Substitutions in a nanobody against a DUF2116 family Zn-ribbon protein

The target is a DUF2116 family Zn-ribbon domain-containing protein from Sphingobacteriaceae.

Target sequence: MKTDIAPIKIHCEECNEILHGRTDKRFCSDLCRTSFNNRRRQKEAAIDPPFIQEIPKVILKNYRILRKLSAGEKITVKKSMLEKQGFNFKFMTSYYTTLDGDIYHFCFDLGYLPIKSDRILIVNQPSQIEI

Starting nanobody (VHH), numbered sequentially: EVQLVESGGGLVQTGDSLRLSCAASGSTDSFDFVAWFRQAPGKQRELVARVLLENYTEYADFAKVRFTISRDTAKQTVYLQMSSLRPEDTAVYYCAVSDVYIKYWGQGTQVTVSS

Predicted structure:
């Protein structure tokens, strides 16, 4: 009687069907790979509080408001102009304290500084997005 | 790359007027923000007045009525007109030009107001 040793069977990590071919294969198809990766990303997102996904969107909206109003130039605008656009003064990516003691808040490379007469000075500073 | 030289300081009496000048040489693109500061003996340097961009002007409370900052872009010169001077205005006055990150200082000019 001959002793048979069954081949080691490798299974798709998503659908659990037997894989054929290379022993380092993890998925039977691109569909299974995509489904597995999507489910893993959803698990990771589900452990974060909702604000982890929402606050970056607010900062991006702020950036787009600043970009629209300044068009890449140093300018002043009325604070009410930012408020009308739905600008949220609470959230930013960074700040910089100037030599004059002012504190610029930045949404990426666009900064804003409250000044007298209810105006906001908008500036561009590329160094604020250097990692 | 920008050099600043203040002038117009001196010894004056209470109630006098003085005009300080700050001549700039070098690149023009760094002059979006211009300011005057002062430092009295034993005190921290403090802002007197500034111009942001072309025409937005801010003054310290002690300067609002008595001092006027101006600039002449063609001459690359910043001025501080001081009137009704008081002994407490005695300080070294410094001119500065800047943007968000870069700041250039003058060497200062002494103003002394006797009683």
């Amino acid at each position: 009687m001959k002793t048979d040793i069954a081949p080691i069977k490798i299974h798709c990590e998503e659908c659990n069907e037997i894989l054929h071919g290379r022993t380092d294969k993890r998925f039977c198809s691109d569909l299974c790979r995509t489904s597995f990766n999507n489910r893993r990303r959803q698990k990771e997102a589900a452990i974060d509080p909702p604000f982890i996904q929402e606050i970056p969107k607010v900062i991006l909206k702020n950036y787009r408001i600043l970009r629209k109003l300044s068009a890449g130039e140093k300018i002043t605008v009325k604070k009410s102009m930012l408020e009308k656009q739905g600008f949220n003064f609470k959230f930013m990516t960074s700040y910089y304290t100037t030599l004059d003691g002012d504190i610029y808040h930045f949404c990426f490379d666009l900064g804003y500084l409250p000044i007298k007469s209810d105006r906001i000075l908008i500036v561009n500073q590329p160094s604020q997005i250097e990692i | 790359e920008v050099q600043l030289v203040e002038s117009g300081g001196g010894l004056v009496q209470t109630g006098d007027s003085l005009r300080l000048s700050c001549a700039a040489s070098g690149s023009t693109d760094s002059f979006d923000f211009v300011a005057w500061f002062r430092q009295a003996p034993g005190k921290q340097r403090e802002l007197v007045a500034r111009v942001l961009l072309e025409n937005y002007t801010e003054y310290a409370d002690f300067a609002k009525v008595r001092f006027t900052i101006s600039r002449d872009t063609a001459k690359q010169t910043v001025y501080l007109q001081m009137s009704s001077l008081r002994p407490e205005d005695t300080a070294v006055y410094y001119c500065a030009v800047s943007d968000v990150y870069i700041k250039y200082w003058g060497q200062g000019t002494q103003v002394t107001v006797s009683s």

All structures and effects described here are computational predictions, and none has been confirmed by experiment.

Trial 1 makes L53F/Y56F/Y59N in CDR2 of the starting nanobody, the initial template. Binder L53 rests against target K74, I75 and L121, Y56 against target R119, and the Y59 backbone hydrogen-bonds to target K116. The variant scores far below the template. It cannot be placed reliably on the target, so contacts do not explain the loss.

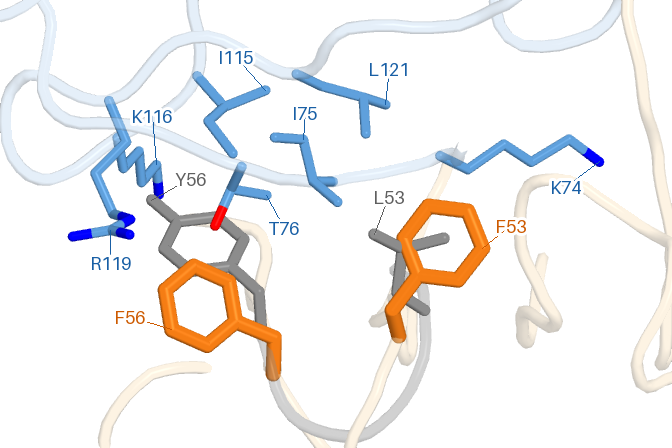
L53F and Y56F laid onto the template's pose, with old side chains gray, new ones orange, and target residues including K74, I75, R119 and L121 blue. Dashes in these pictures mark polar contacts in a single prediction; the text goes by what most predictions agree on, which may be fewer bonds.

Trial 2, D32Y/K103N, replaces CDR1 and CDR3 residues that form salt bridges with target K74 and D100, respectively. Predicted affinity decreases. No dependable pose emerges, but removing both charge pairs is a plausible cause.

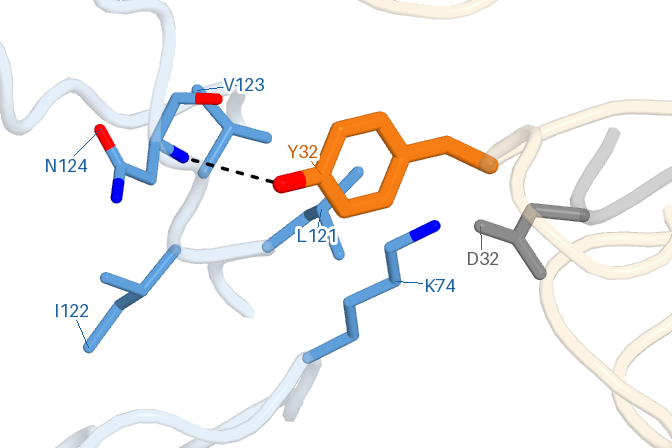
D32Y with target K74, L121 and V123.

Trial 3 combines F33Y/L53A/K103Q. Binder F33 in CDR1 touches target L121, L53 touches target K74, I75 and L121, and K103 pairs with target D100. The calculation strongly disfavors the combination. The binding geometry is uncertain, and no single substitution can be blamed.

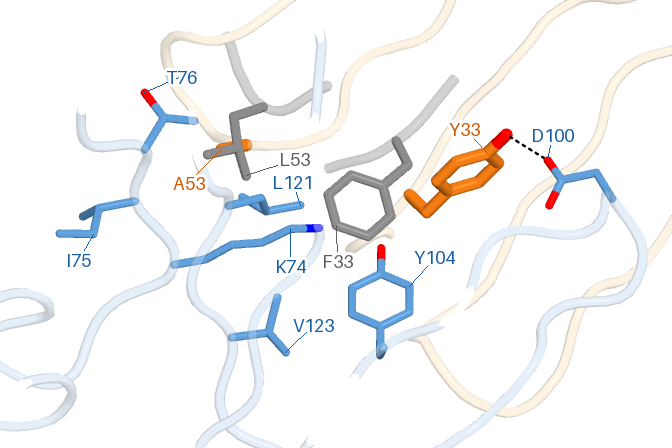
L53A and F33Y with target K74, I75, Y104 and L121.

Trial 4, D32N/E54D/K103Q, changes the binder's salt-bridge partners for target K74 and D100, along with CDR2 residue E54, which has no stable contact. The modelled interface improves, and the variant becomes the template. N32 hydrogen-bonds to target K74 and Y104 and touches target L121, D54 hydrogen-bonds to target T76, and Q103 lies against target L99. Binder D99 now pairs with target K74, while L53 loses target I75 and L121. The new hydrogen bonds probably help, and the target lysine still has an acidic partner.

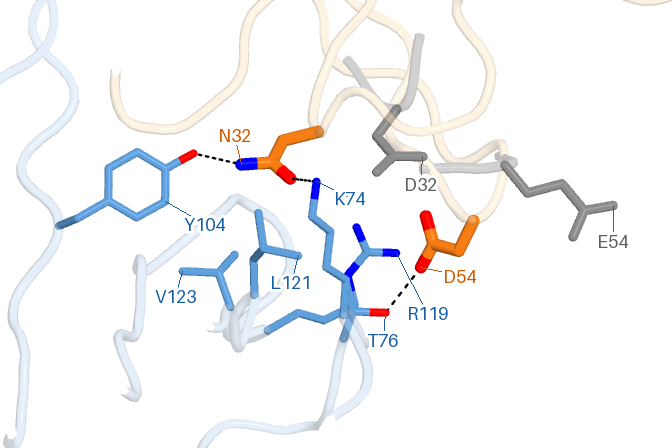
D32N and E54D with target K74, T76, Y104 and L121.

Trial 5 introduces F33K/Y101R. Binder F33 now contacts target L113 and L121, while Y101 in CDR3 lies against target Y96, Q125 and S127 and hydrogen-bonds to target Q128. The variant is predicted to bind much worse. Its pose is unresolved, though flexible, charged side chains are likely poor replacements for rings that cover nonpolar surface.

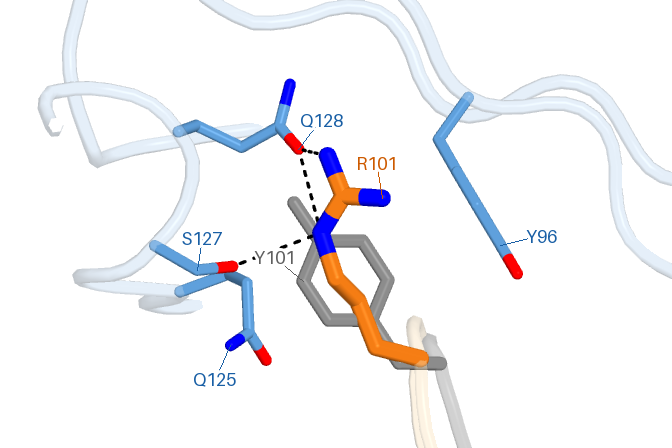
Y101R with target Y96, Q125, S127 and Q128.

Trial 6, F33Y/L52F, alters the binder ring beside target L113 and L121 and the CDR2 leucine touching target I115. Predicted affinity increases, and both substitutions are carried forward. Y33 trades its nonpolar contacts for a hydrogen bond to target D102, while F52 spans target T76, I115 and L121. Binder D54 gains a hydrogen bond to the backbone of target T76, Y56 reaches that same threonine, and framework D61 forms a salt bridge with target K116. The substitutions may be complementary, with F52 covering target L121 as the new hydroxyl engages a carboxylate.

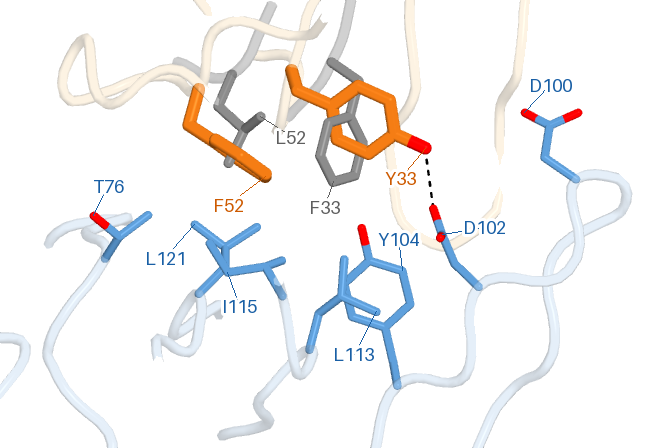
F33Y and L52F with target T76, D102, I115 and L121.

Trial 7 makes R50G/Y56R in CDR2, where R50 forms a salt bridge with target D102 and Y56 covers target T76, I115 and R119. The modelled interface deteriorates sharply. No trustworthy pose results, but the lost charge pair and a new positive charge near target R119 could both contribute.

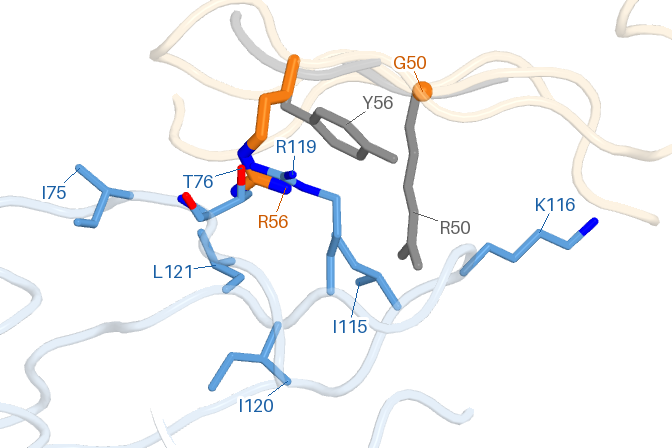
Y56R and R50G superimposed on the template's pose, with target T76, I115 and R119.

Trial 8 introduces S30K/L53A/N55G. The backbone of S30 in CDR1 hydrogen-bonds to target K74, L53 touches the same lysine, and N55 in CDR2 has no persistent partner. The variant scores above the template and replaces it. K30 keeps the backbone bond, A53 still touches target K74, and G55 remains unengaged, so contacts do not explain the gain. Smaller residues may let CDR2 settle more easily. The template now contains F33Y, L53A and K103Q, the set strongly disfavored in trial 3, which suggests that their effect depends on the surrounding residues.

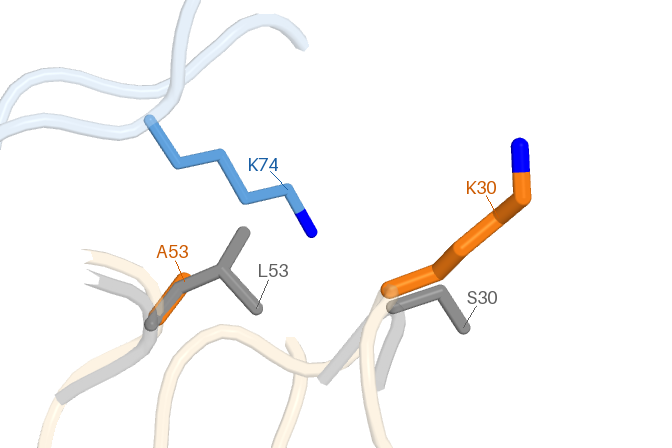
S30K and L53A with target K74.

Trial 9, Y59R/Y101H, replaces a binder tyrosine whose backbone bonds to target K116 and another that contacts target Y96, Q125, S127 and Q128. Predicted affinity is essentially unchanged, and the template stays. R59 only grazes target K116, whereas H101 rests on target Y96 and Q125 and hydrogen-bonds to target S127 and Q128. Binder F37 and Q103 gain contacts with target D100. Histidine, also a polar ring, appears able to stand in for tyrosine, although opposing effects could be cancelling.

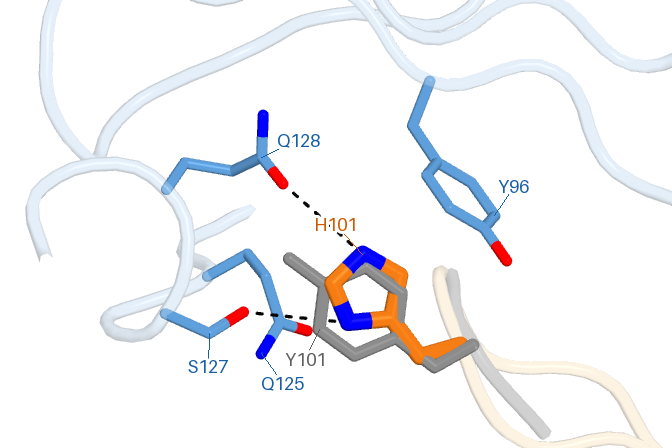
Y101H with target Y96, Q125, S127 and Q128.

Trial 10 combines D54N/D99E/Y101L. Binder D54 touches target I75 and bonds to both the backbone and side chain of target T76, D99 in CDR3 pairs with target K74, and Y101 bonds to target Q128. Predicted affinity decreases steeply. N54 retains only the bond to the threonine side chain, E99 loses the salt bridge, and L101 touches target Y96 and Q125 without hydrogen bonding. Binder F52 and A53 also lose target T76 and K74, respectively. These polar contacts seem to require a close match of charge and length.

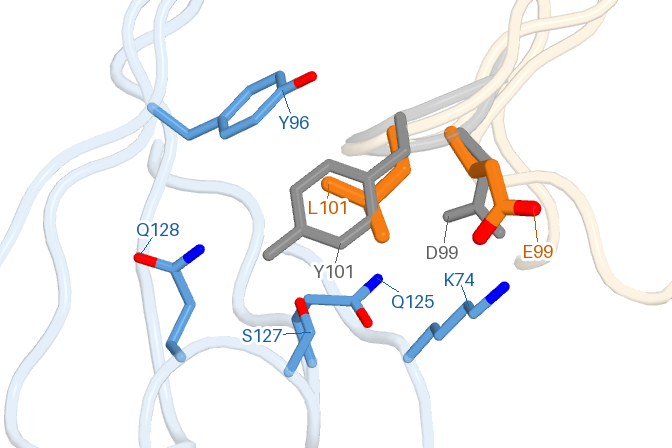
Y101L and D99E with target K74, Y96, Q125 and Q128.

Trial 11, R50L/Y56A/D99F, puts nonpolar residues in place of the binder's partners for target D102 and K74 and its ring over target T76, I115 and R119. The variant scores far below the template. Its placement is uncertain, but neither salt bridge can form and alanine covers little surface, which probably accounts for the drop.

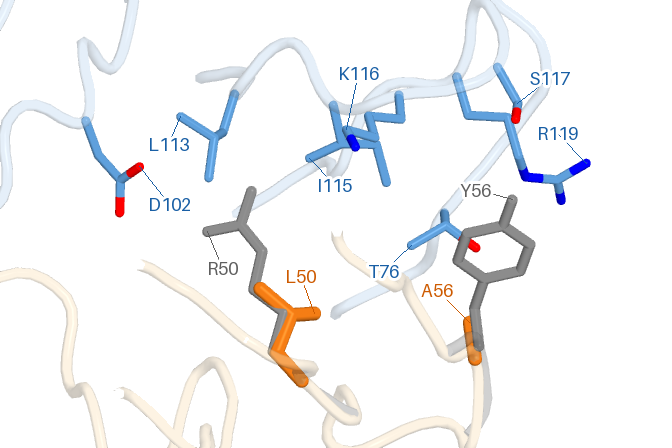
Y56A and R50L laid onto the template's pose, with target T76, D102, I115 and R119.

Trial 12 makes N32I/V100Y/Q103R. Binder N32 hydrogen-bonds to target K74 and Y104. In CDR3, V100 sits against target Y96, Y104, F106 and Q125, and Q103 brushes target T98, L99 and D100. The set is heavily disfavored by the calculation. I32 touches target L121 and V123, Y100 keeps the valine's partners, and R103 gains a salt bridge with target D100. However, binder K30 loses its bond to target K74, and Y33 and R50 both lose target D102. Added CDR3 contacts around target L99 and D100 apparently cannot offset the disrupted polar network.

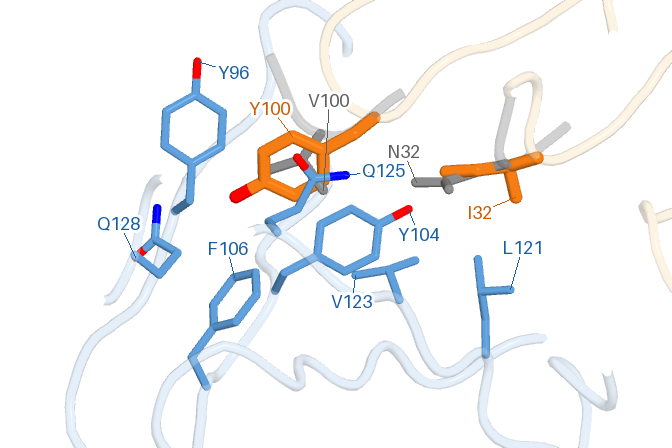
V100Y and N32I with target Y96, Y104, F106, L121 and V123.

Trial 13, N32H/Y56E/D99P, changes the binder's asparagine and aspartate partners for target K74, together with the tyrosine over target T76, I115 and R119. The modelled interface deteriorates greatly. H32 touches target I75, L121 and V123 without the asparagine's hydrogen bonds, P99 has no lasting contact, and E56 pairs with target K74 while still touching target R119. Binder K30 and A53 lose target K74, and Y33 loses target D102. A salt bridge from another position seems an inadequate replacement for the earlier arrangement around the lysine.

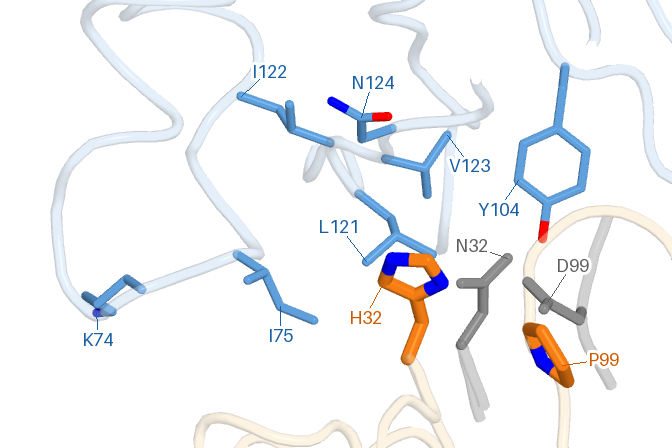
N32H and D99P with target K74, I75, Y104, L121 and V123.

Trial 14 introduces F31V/A53L/Y56L. Binder F31 in CDR1 only skims target K74, A53 rests against it, and Y56 covers target T76, I115 and R119. The variant is predicted to bind far worse. V31 and L53 keep similar contacts, but neither L56 nor F52 reaches target T76, and D54 loses target I75. Target K116 loses its salt bridge to binder D61 and lies near the like charge of binder K64. The leucines may shift CDR2, although their effects are not isolated.

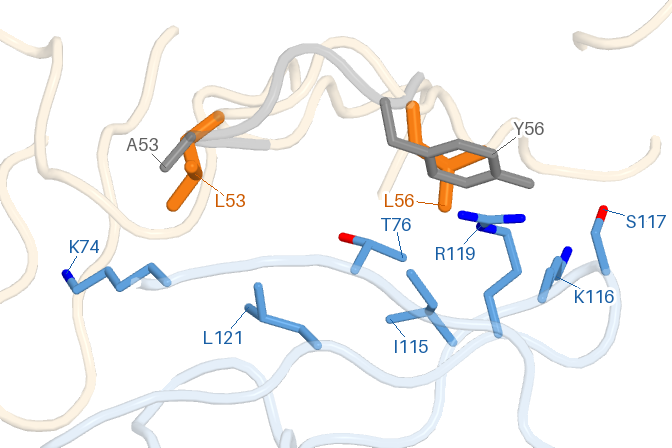
Y56L and A53L with target K74, T76, I115 and R119.

Trial 15 makes F52W/D54H/Y101F. Binder F52 spans target T76, I115 and L121, D54 bonds to target T76, and Y101 bonds to target Q128. Predicted affinity decreases sharply. Without a reliable pose the cause is unclear, though bulkier residues may crowd CDR2 and phenylalanine lacks the tyrosine's hydrogen-bonding hydroxyl.

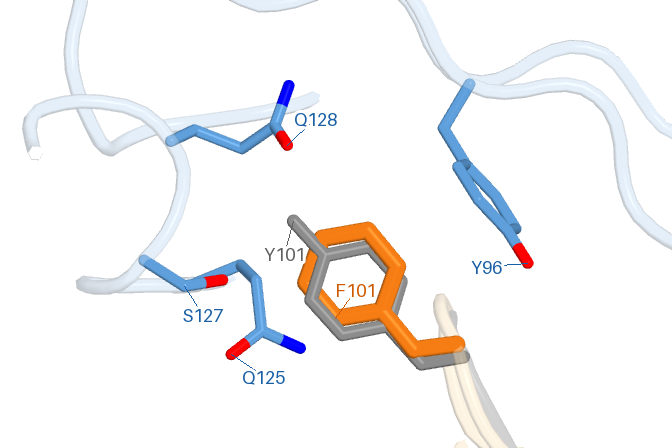
Y101F with target Y96, Q125, S127 and Q128.

The best design is the template from trial 8, carrying S30K/D32N/F33Y/L52F/L53A/E54D/N55G/K103Q. It scores far above the starting nanobody, and its interface is predicted with confidence.

Final sequence: EVQLVESGGGLVQTGDSLRLSCAASGSTDKFNYVAWFRQAPGKQRELVARVFADGYTEYADFAKVRFTISRDTAKQTVYLQMSSLRPEDTAVYYCAVSDVYIQYWGQGTQVTVSS

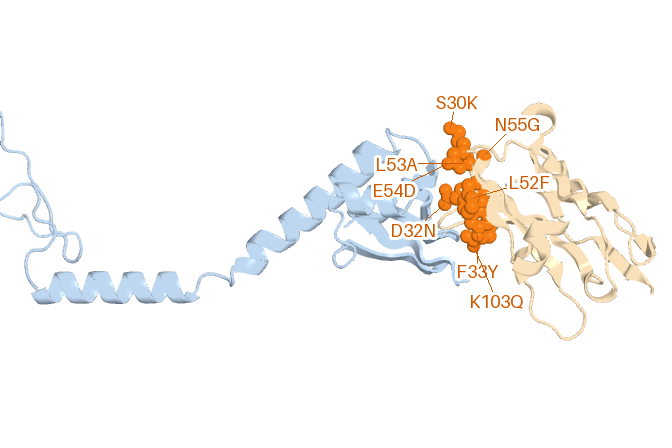
The final complex, with the target pale blue, the binder pale orange and side chains that differ from the start as orange spheres.

The predictions favor a binder that surrounds target K74 with the backbone of residue 30, an asparagine at 32 and an aspartate at 99, and that meets target D102 with a tyrosine at 33 and an arginine at 50. In CDR2 they favor aromatic rings at 52 and 56 over target T76 and I115, a short acid at 54 for target T76, and possibly small residues at 53 and 55. Binder E58, the Y59 backbone and D61 hold target K116. In CDR3, valine at 100 suits the aromatic patch of target Y96, Y104 and F106, and a polar ring at 101, tyrosine or perhaps histidine, reaches target Q128.

The calculations disfavor combinations that remove the charge at binder position 50, replace the aspartate at 54 or 99 or the tyrosine at 56, or put long cationic side chains at 33 and 101. They also disfavor gaining new contacts at the expense of the polar networks around target K74 and D102. Because every trial changes several residues, these preferences apply most securely in combination.